Interviewer: A tyrosine on one strand of the target meets both CDR1 and CDR2 of this nanobody. The target is a single-stranded DNA-binding protein from Lewinellaceae, possibly one domain of it.

Target sequence: MNQLTLIGQVRKPMTYHCTEGGRDMLRFAVATGGTETASNSKAGTTYYPALTEHHCIAWGPAALDLHAHLGKGDRLMINGELHYRTHRNRKGDLQRFAEIYVRGYTYL

Starting nanobody: QVQLQESGGGLVQPGGSLRLSCAASGRTGKILSMSWFRQAPGKEREFVAVAVWVSDSTFYADSVQGRFTVSRDDAKNTVYLQMNSLKPEDTAVYYCAIAVLLGRNSGYRYWGQGTQVTVSA

Modelled complex:
């Protein structure tokens, strides 16, 4: 089983693509974290939880619906799958990038 | 609402050429892409080519790469498919499709009625 749930805020930009098979596709980011109150700033030592940005991909009707509905900062719940894409850089090193395949979503 | 009208289909000999046109009319909003699909009898609809408006890029199915060219006329909201070196295997009903944003909360794909292309020896 490969399932995850994210609840977070949408980031810009969102990018429409079309797959090689002619399917609509949307790439966008959802940020999680940063909802905790950082209390150490009052004591002169600053510690902030890092925001985590998640790269999400939606296809077909979901891609068009999300693209039409989502604005910057909108809250979204995503049910998806975690996948990794491999990219070879100019030095020939393999780089792995996490991508979340959207399987369901709810506007919040 | 968006309406699509395909034209340019017909009967052609193997090795021949045809040019298909698809015009979008009505309230198109922001066009994301216009594309060509085809369906032969007894087969599922398959992708042929796409012009992606927002990125100004094109993609082709492997079976038509190098023989077909998709182009566009932004002023007329029209996509074209130039089909060269046609083969009997290209015989199908060719459908135009459009992906649009019509406003907030309204992202859609619309399909044309199709135009017949027949390649026969």
């Amino acid at each position: 089983m490969n399932q995850l749930t994210l609840i977070g805020q949408v980031r810009k930009p969102m990018t429409y693509h079309c797959t090689e098979g002619g399917r609509d596709m949307l790439r966008f980011a959802v940020a999680t974290g940063g909802t905790e109150t950082a209390s150490n700033s009052k004591a002169g030592t600053t510690y902030y939880p890092a925001l985590t940005e998640h790269h999400c991909i939606a296809w077909g009707p979901a891609a068009l619906d999300l693209h039409a509905h989502l604005g910057k900062g909108d809250r979204l719940m995503i049910n998806g799958e975690l996948h990794y894409r491999t990219h070879r850089n100019r030095k020939g090193d393999l780089q792995r990038f996490a991508e979340i395949y959207v399987r369901g979503y709810t506007y919040l | 609402q968006v309406q699509l009208q395909e034209s340019g289909g017909g009967l052609v000999q193997p090795g021949g050429s045809l040019r298909l046109s698809c015009a979008a009319s009505g309230r198109t909003g922001k066009i994301l892409s216009m594309s060509w699909f085809r369906q032969a009898p007894g087969k599922e609809r398959e992708f042929v080519a796409v012009a992606v408006w927002v990125s100004d890029s094109t993609f082709y199915a492997d079976s038509v790469q190098g023989r077909f060219t998709v182009s566009r006329d932004d002023a007329k909201n029209t996509v074209y498919l130039q089909m060269n070196s046609l083969k009997p295997e290209d015989t199908a009903v060719y459908y135009c499709a459009i992906a649009v944003l019509l406003g907030r909360n309204s992202g859609y794909r619309y399909w044309g009625q199709g135009t017949q292309v027949t390649v026969s020896a």

How should we read the evidence?

Designer: The structures are models, and every effect on binding is computed, not measured. Numbering is sequential along each chain. That tyrosine is the target's Tyr16, and the site also spans a loop and a helix.

Interviewer: The first step is L32I/S106R/G107Y. The binder's Leu32, in CDR1, rests against the target's Tyr16 and His67, while CDR3's Ser106 and Gly107 graze the target helix. Would this make a poorer binder?

Designer: Yes, far poorer by prediction. No reliable pose emerges. Larger side chains may crowd the helix, but the replacements cannot be judged separately.

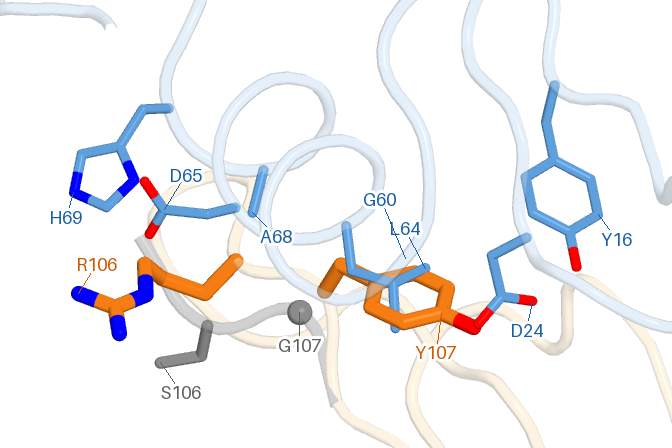
G107Y and S106R overlaid on the earlier pose near Leu64, Asp65 and Ala68, with old side chains gray, new ones orange and target residues blue. The close-ups each come from a single predicted structure, whose polar contacts are dashed; the text counts only contacts that most of the models share.

Interviewer: In S33T/N105D/R109N, the binder's Ser33 hydrogen-bonds to the target's Tyr16, Asn105 bonds to Ala68 and His69, and Arg109 forms a salt bridge with Asp24. How does the bound state fare?

Designer: It is predicted to be greatly destabilised, with no dependable placement. Removing a positive charge and adding a negative one may suit this acidic patch badly.

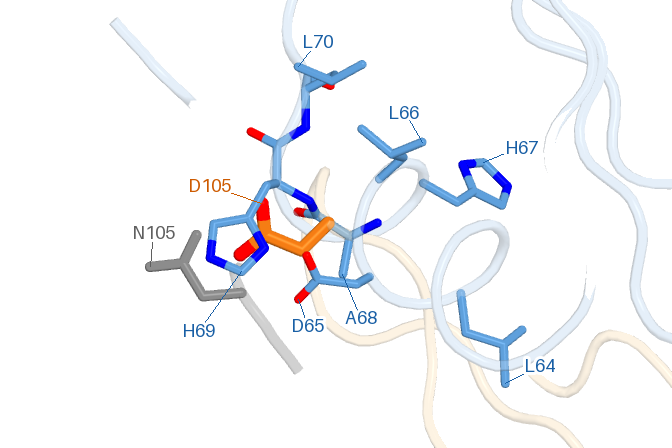
N105D overlaid on the earlier pose near His67, Ala68 and His69.

Interviewer: R109M alone replaces the CDR3 partner of the target's Asp24. Does it weaken or strengthen the association?

Designer: It weakens the predicted association sharply, leaving the pose uncertain. Methionine is long but neutral, which suggests the charge matters.

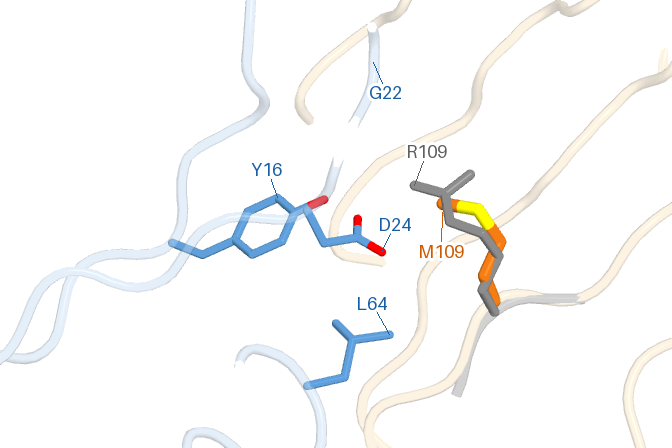
R109M overlaid on the earlier pose near Gly22 and Asp24.

Interviewer: Would you expect L32V, at the binder's contact with Tyr16 and His67, to destabilise the complex?

Designer: Yes, severely, and the model finds no convincing arrangement. Valine is shorter and branches earlier, so it probably cannot span those two target rings.

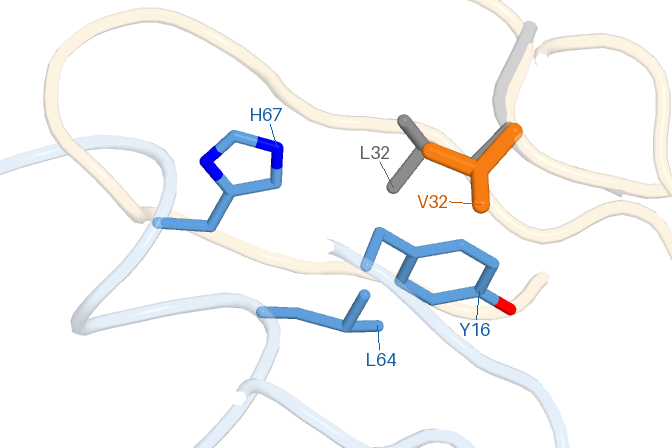
L32V overlaid on the earlier pose near Tyr16 and His67.

Interviewer: CDR3's Leu101 lies against the target's His67 and Ala68. Suppose L101Q were present. Would binding suffer?

Designer: No, it is predicted to be about as good. Glutamine keeps the Ala68 contact and hydrogen-bonds to His67, perhaps offsetting the lost hydrophobic packing.

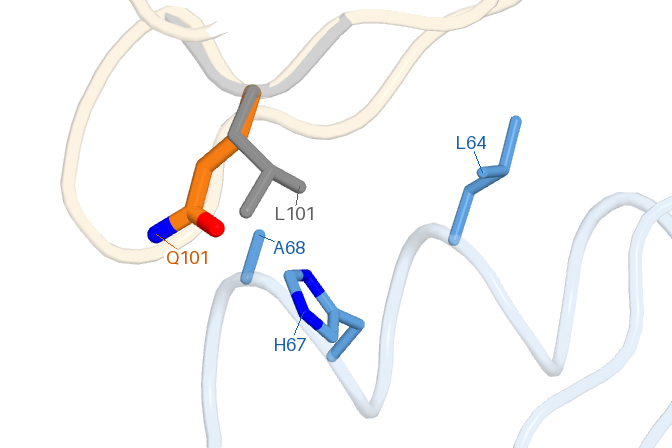
L101Q beside His67 and Ala68.

Interviewer: How would you characterise R109K, at the salt bridge to the target's Asp24?

Designer: The modelled bound state is about as stable. Lysine keeps the bridge and bonds to the target's Gly22 backbone, though the binder's Asn105 loses its backbone bond to Ala68. Either positive side chain seems to serve. The starting sequence remains the working design.

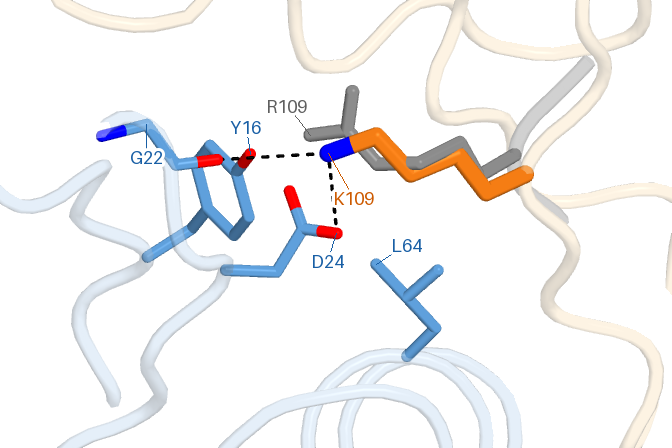
R109K beside Gly22 and Asp24.

Interviewer: Take V54H/G103S/R109E. CDR2's Val54 touches the target's Tyr16, CDR3's Gly103 skims Ala68, and Arg109 pairs with Asp24. Is the association weaker or stronger?

Designer: Much weaker in the prediction, with no trustworthy pose. Glutamate could repel Asp24, although the other replacements may contribute.

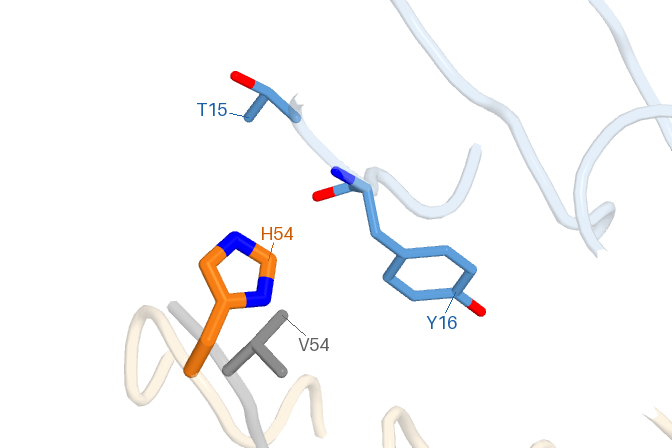
V54H overlaid on the earlier pose near Thr15 and Tyr16.

Interviewer: Would V54W alone, where the binder's valine meets Tyr16, destabilise the complex?

Designer: Yes, the expected loss is large, and the binder has no settled position. Tryptophan may be too bulky beside the tyrosine.

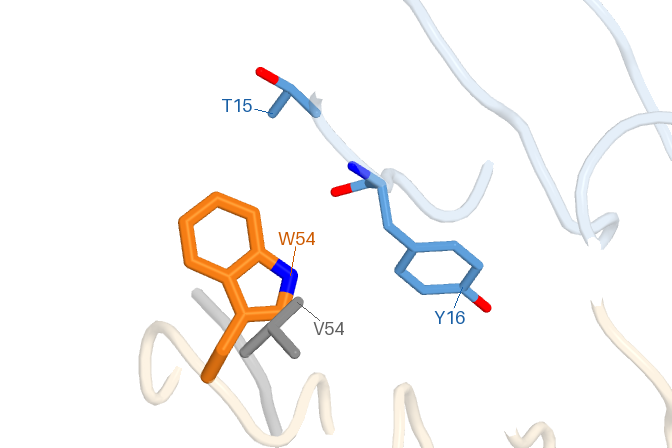
V54W overlaid on the earlier pose near Thr15 and Tyr16.

Interviewer: A99V/N105T/G107F alters CDR3. Ala99 contacts the target's Leu64, Asn105 bonds to Ala68 and His69, and Gly107 brushes Leu64 and Ala68. Does that give a poorer binder?

Designer: Yes, plainly poorer by prediction, and its placement is unresolved. Added bulk against the helix is a possible cause, but no replacement is isolated.

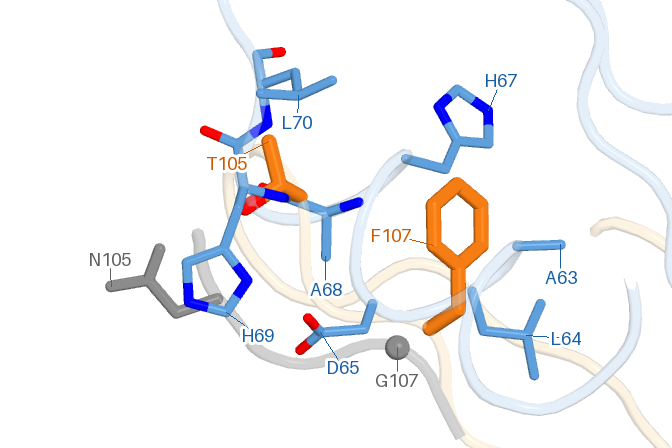
G107F and N105T overlaid on the earlier pose near Leu64, Ala68 and His69.

Interviewer: What does L101I, where the binder's leucine meets His67 and Ala68, do to the bound state?

Designer: It is predicted to stabilise it greatly, and this becomes the working design. Isoleucine touches the same target residues, so the contacts do not explain the gain. Its branching might fit the helix better or steady CDR3.

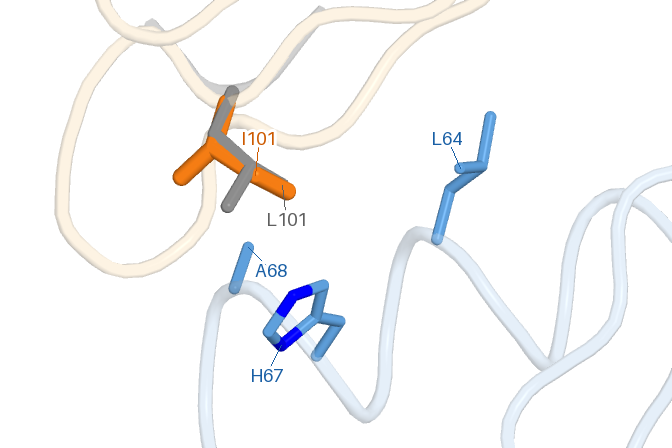
L101I beside His67 and Ala68.

Interviewer: L32Y/S106F/R109H puts rings where the binder meets Tyr16 and His67, grazes Ala68, and pairs with Asp24, respectively. Does it weaken or strengthen the association?

Designer: It weakens it heavily in the model, and no credible pose remains. Histidine is mostly neutral and probably substitutes poorly for arginine, while the other rings may not fit.

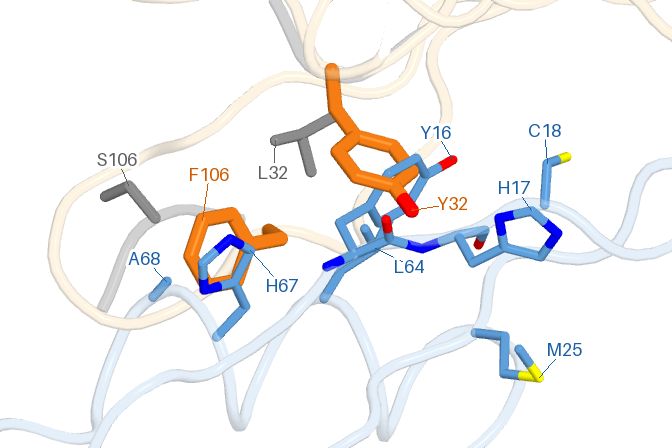
L32Y and S106F overlaid on the earlier pose near Tyr16, His67 and Ala68.

Interviewer: CDR2's Val50 sits against the target's Cys18. Would you expect V50T to destabilise the complex?

Designer: Yes, it is likely destabilised. Threonine still touches Cys18, but its hydroxyl gains no hydrogen bond to the target, which may be costly in these surroundings.

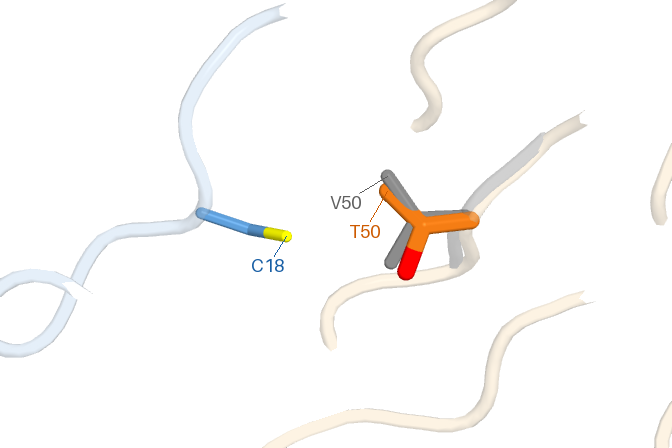
V50T beside Cys18.

Interviewer: Suppose R109D replaced the binder's arginine facing Asp24. Would binding be poorer?

Designer: Yes, far poorer as computed, with no reliable docking. The salt bridge is impossible, and the two aspartates probably repel.

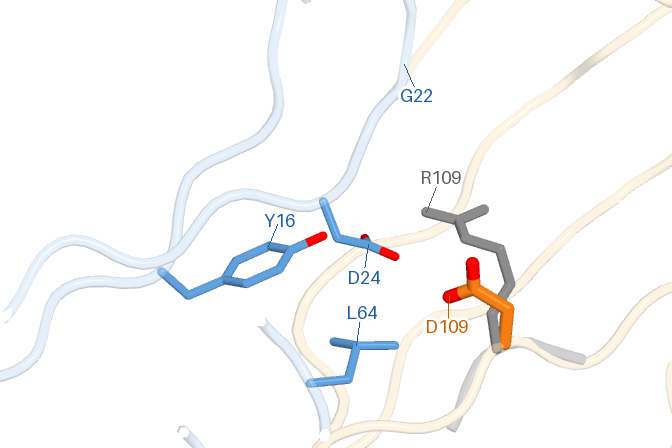
R109D overlaid on the earlier pose near Gly22 and Asp24.

Interviewer: How would you characterise A99S, where the binder's alanine contacts the target's Leu64?

Designer: The predicted bound state is stabilised, so it joins Ile101 in the working design. Serine keeps the Leu64 contact and hydrogen-bonds to the target's Asp24. The binder's Arg109 also bonds to the Gly22 backbone, and Val52 picks up packing against Cys18. A small hydroxyl probably fits here while helping to satisfy the aspartate.

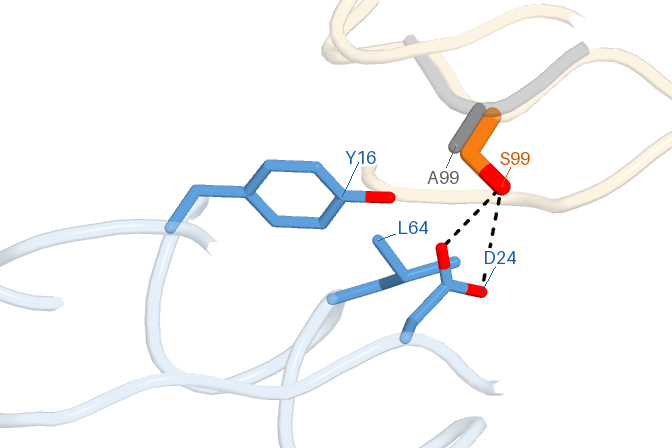
A99S beside Asp24 and Leu64.

Interviewer: The binder's Ser106 only skims the target's Ala68. Does S106L weaken or strengthen the association?

Designer: Neither appreciably, by prediction, so serine stays. Leucine makes equally little contact, suggesting this position lies at the rim.

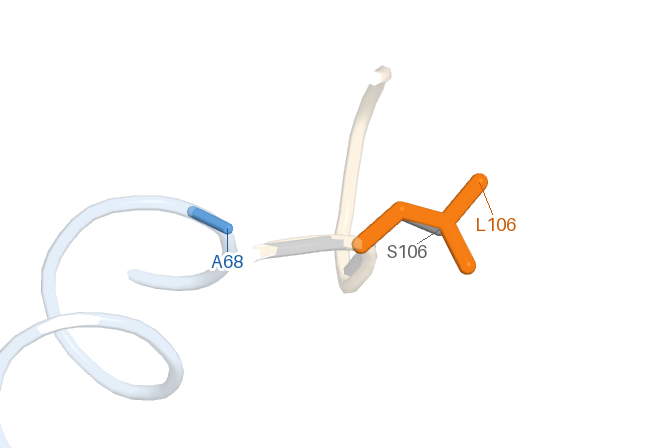
S106L beside Ala68.

Interviewer: In F59A/I101M/G107L, CDR2's Phe59 grazes the target's Cys18, Ile101 rests on His67 and Ala68, and Gly107 brushes Leu64, Asp65 and Ala68. Would the complex be destabilised?

Designer: Yes, the predicted loss is large and the pose indeterminate. Giving up isoleucine or crowding the helix could be responsible. Every variant enlarging Gly107 fares worse, though always alongside other replacements.

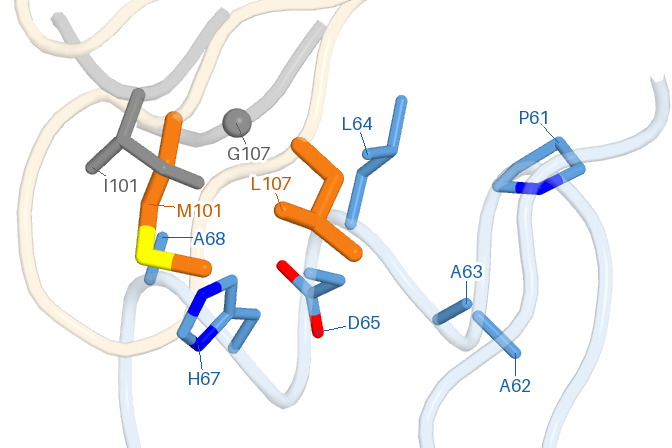
G107L and I101M overlaid on the earlier pose near Leu64, Asp65, His67 and Ala68.

Interviewer: Consider V50T/F59I/N105G. The binder's Val50 contacts Cys18, Phe59 grazes it, and Asn105 bonds to Ala68 through its backbone and also to His69. Would this be a poorer binder?

Designer: No, it is predicted to be better, and all three are kept. Thr50 and Ile59 both pack against Cys18, while the binder's Val52 loses that contact. Gly105 retains the backbone bond to Ala68 but releases His69. Since V50T alone was unfavorable earlier, its companions may compensate, or its surroundings may now suit it.

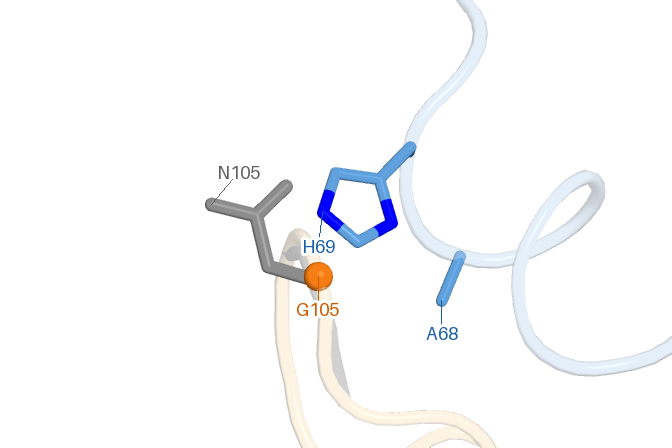
N105G beside Ala68 and His69.

Interviewer: Which design is best overall?

Designer: The one carrying V50T/F59I/A99S/L101I/N105G, predicted to bind far better than the start, with a confidently modelled interface.

Final sequence: QVQLQESGGGLVQPGGSLRLSCAASGRTGKILSMSWFRQAPGKEREFVATAVWVSDSTIYADSVQGRFTVSRDDAKNTVYLQMNSLKPEDTAVYYCAISVILGRGSGYRYWGQGTQVTVSA

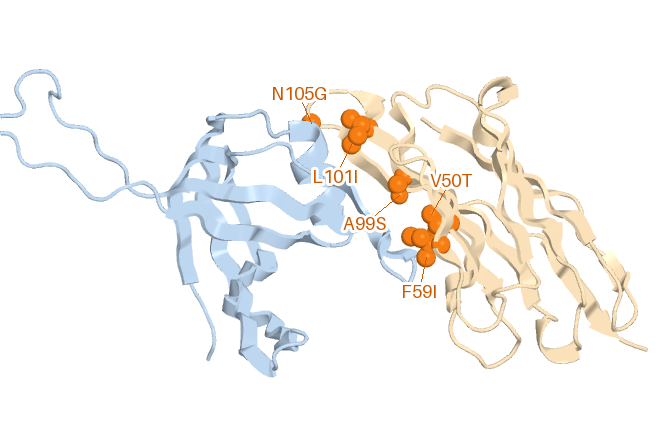
The final complex, with the target pale blue, the binder pale orange and side chains differing from the start as orange spheres.

Interviewer: What does this target want from a binder?

Designer: The predictions favor a positive side chain at binder position 109 and a small hydroxyl at 99, both facing the target's Asp24. Around Tyr16, they favor keeping Leu32 and Val54, with Ser33 supplying a hydrogen bond. Against the helix, isoleucine is the best choice seen at 101.

In the final model, the binder's Thr50 and Ile59 cover Cys18, and framework residues Phe37 and Phe47 meet the target at Glu20 to Gly22. Gly105 holds the Ala68 backbone, while the binder's Arg104 bonds to the His69 backbone and pairs with Asp74.

The predictions argue against methionine or acidic residues at 109, shortening Leu32 and placing tryptophan at 54. More tentatively, they discourage bulk at 107.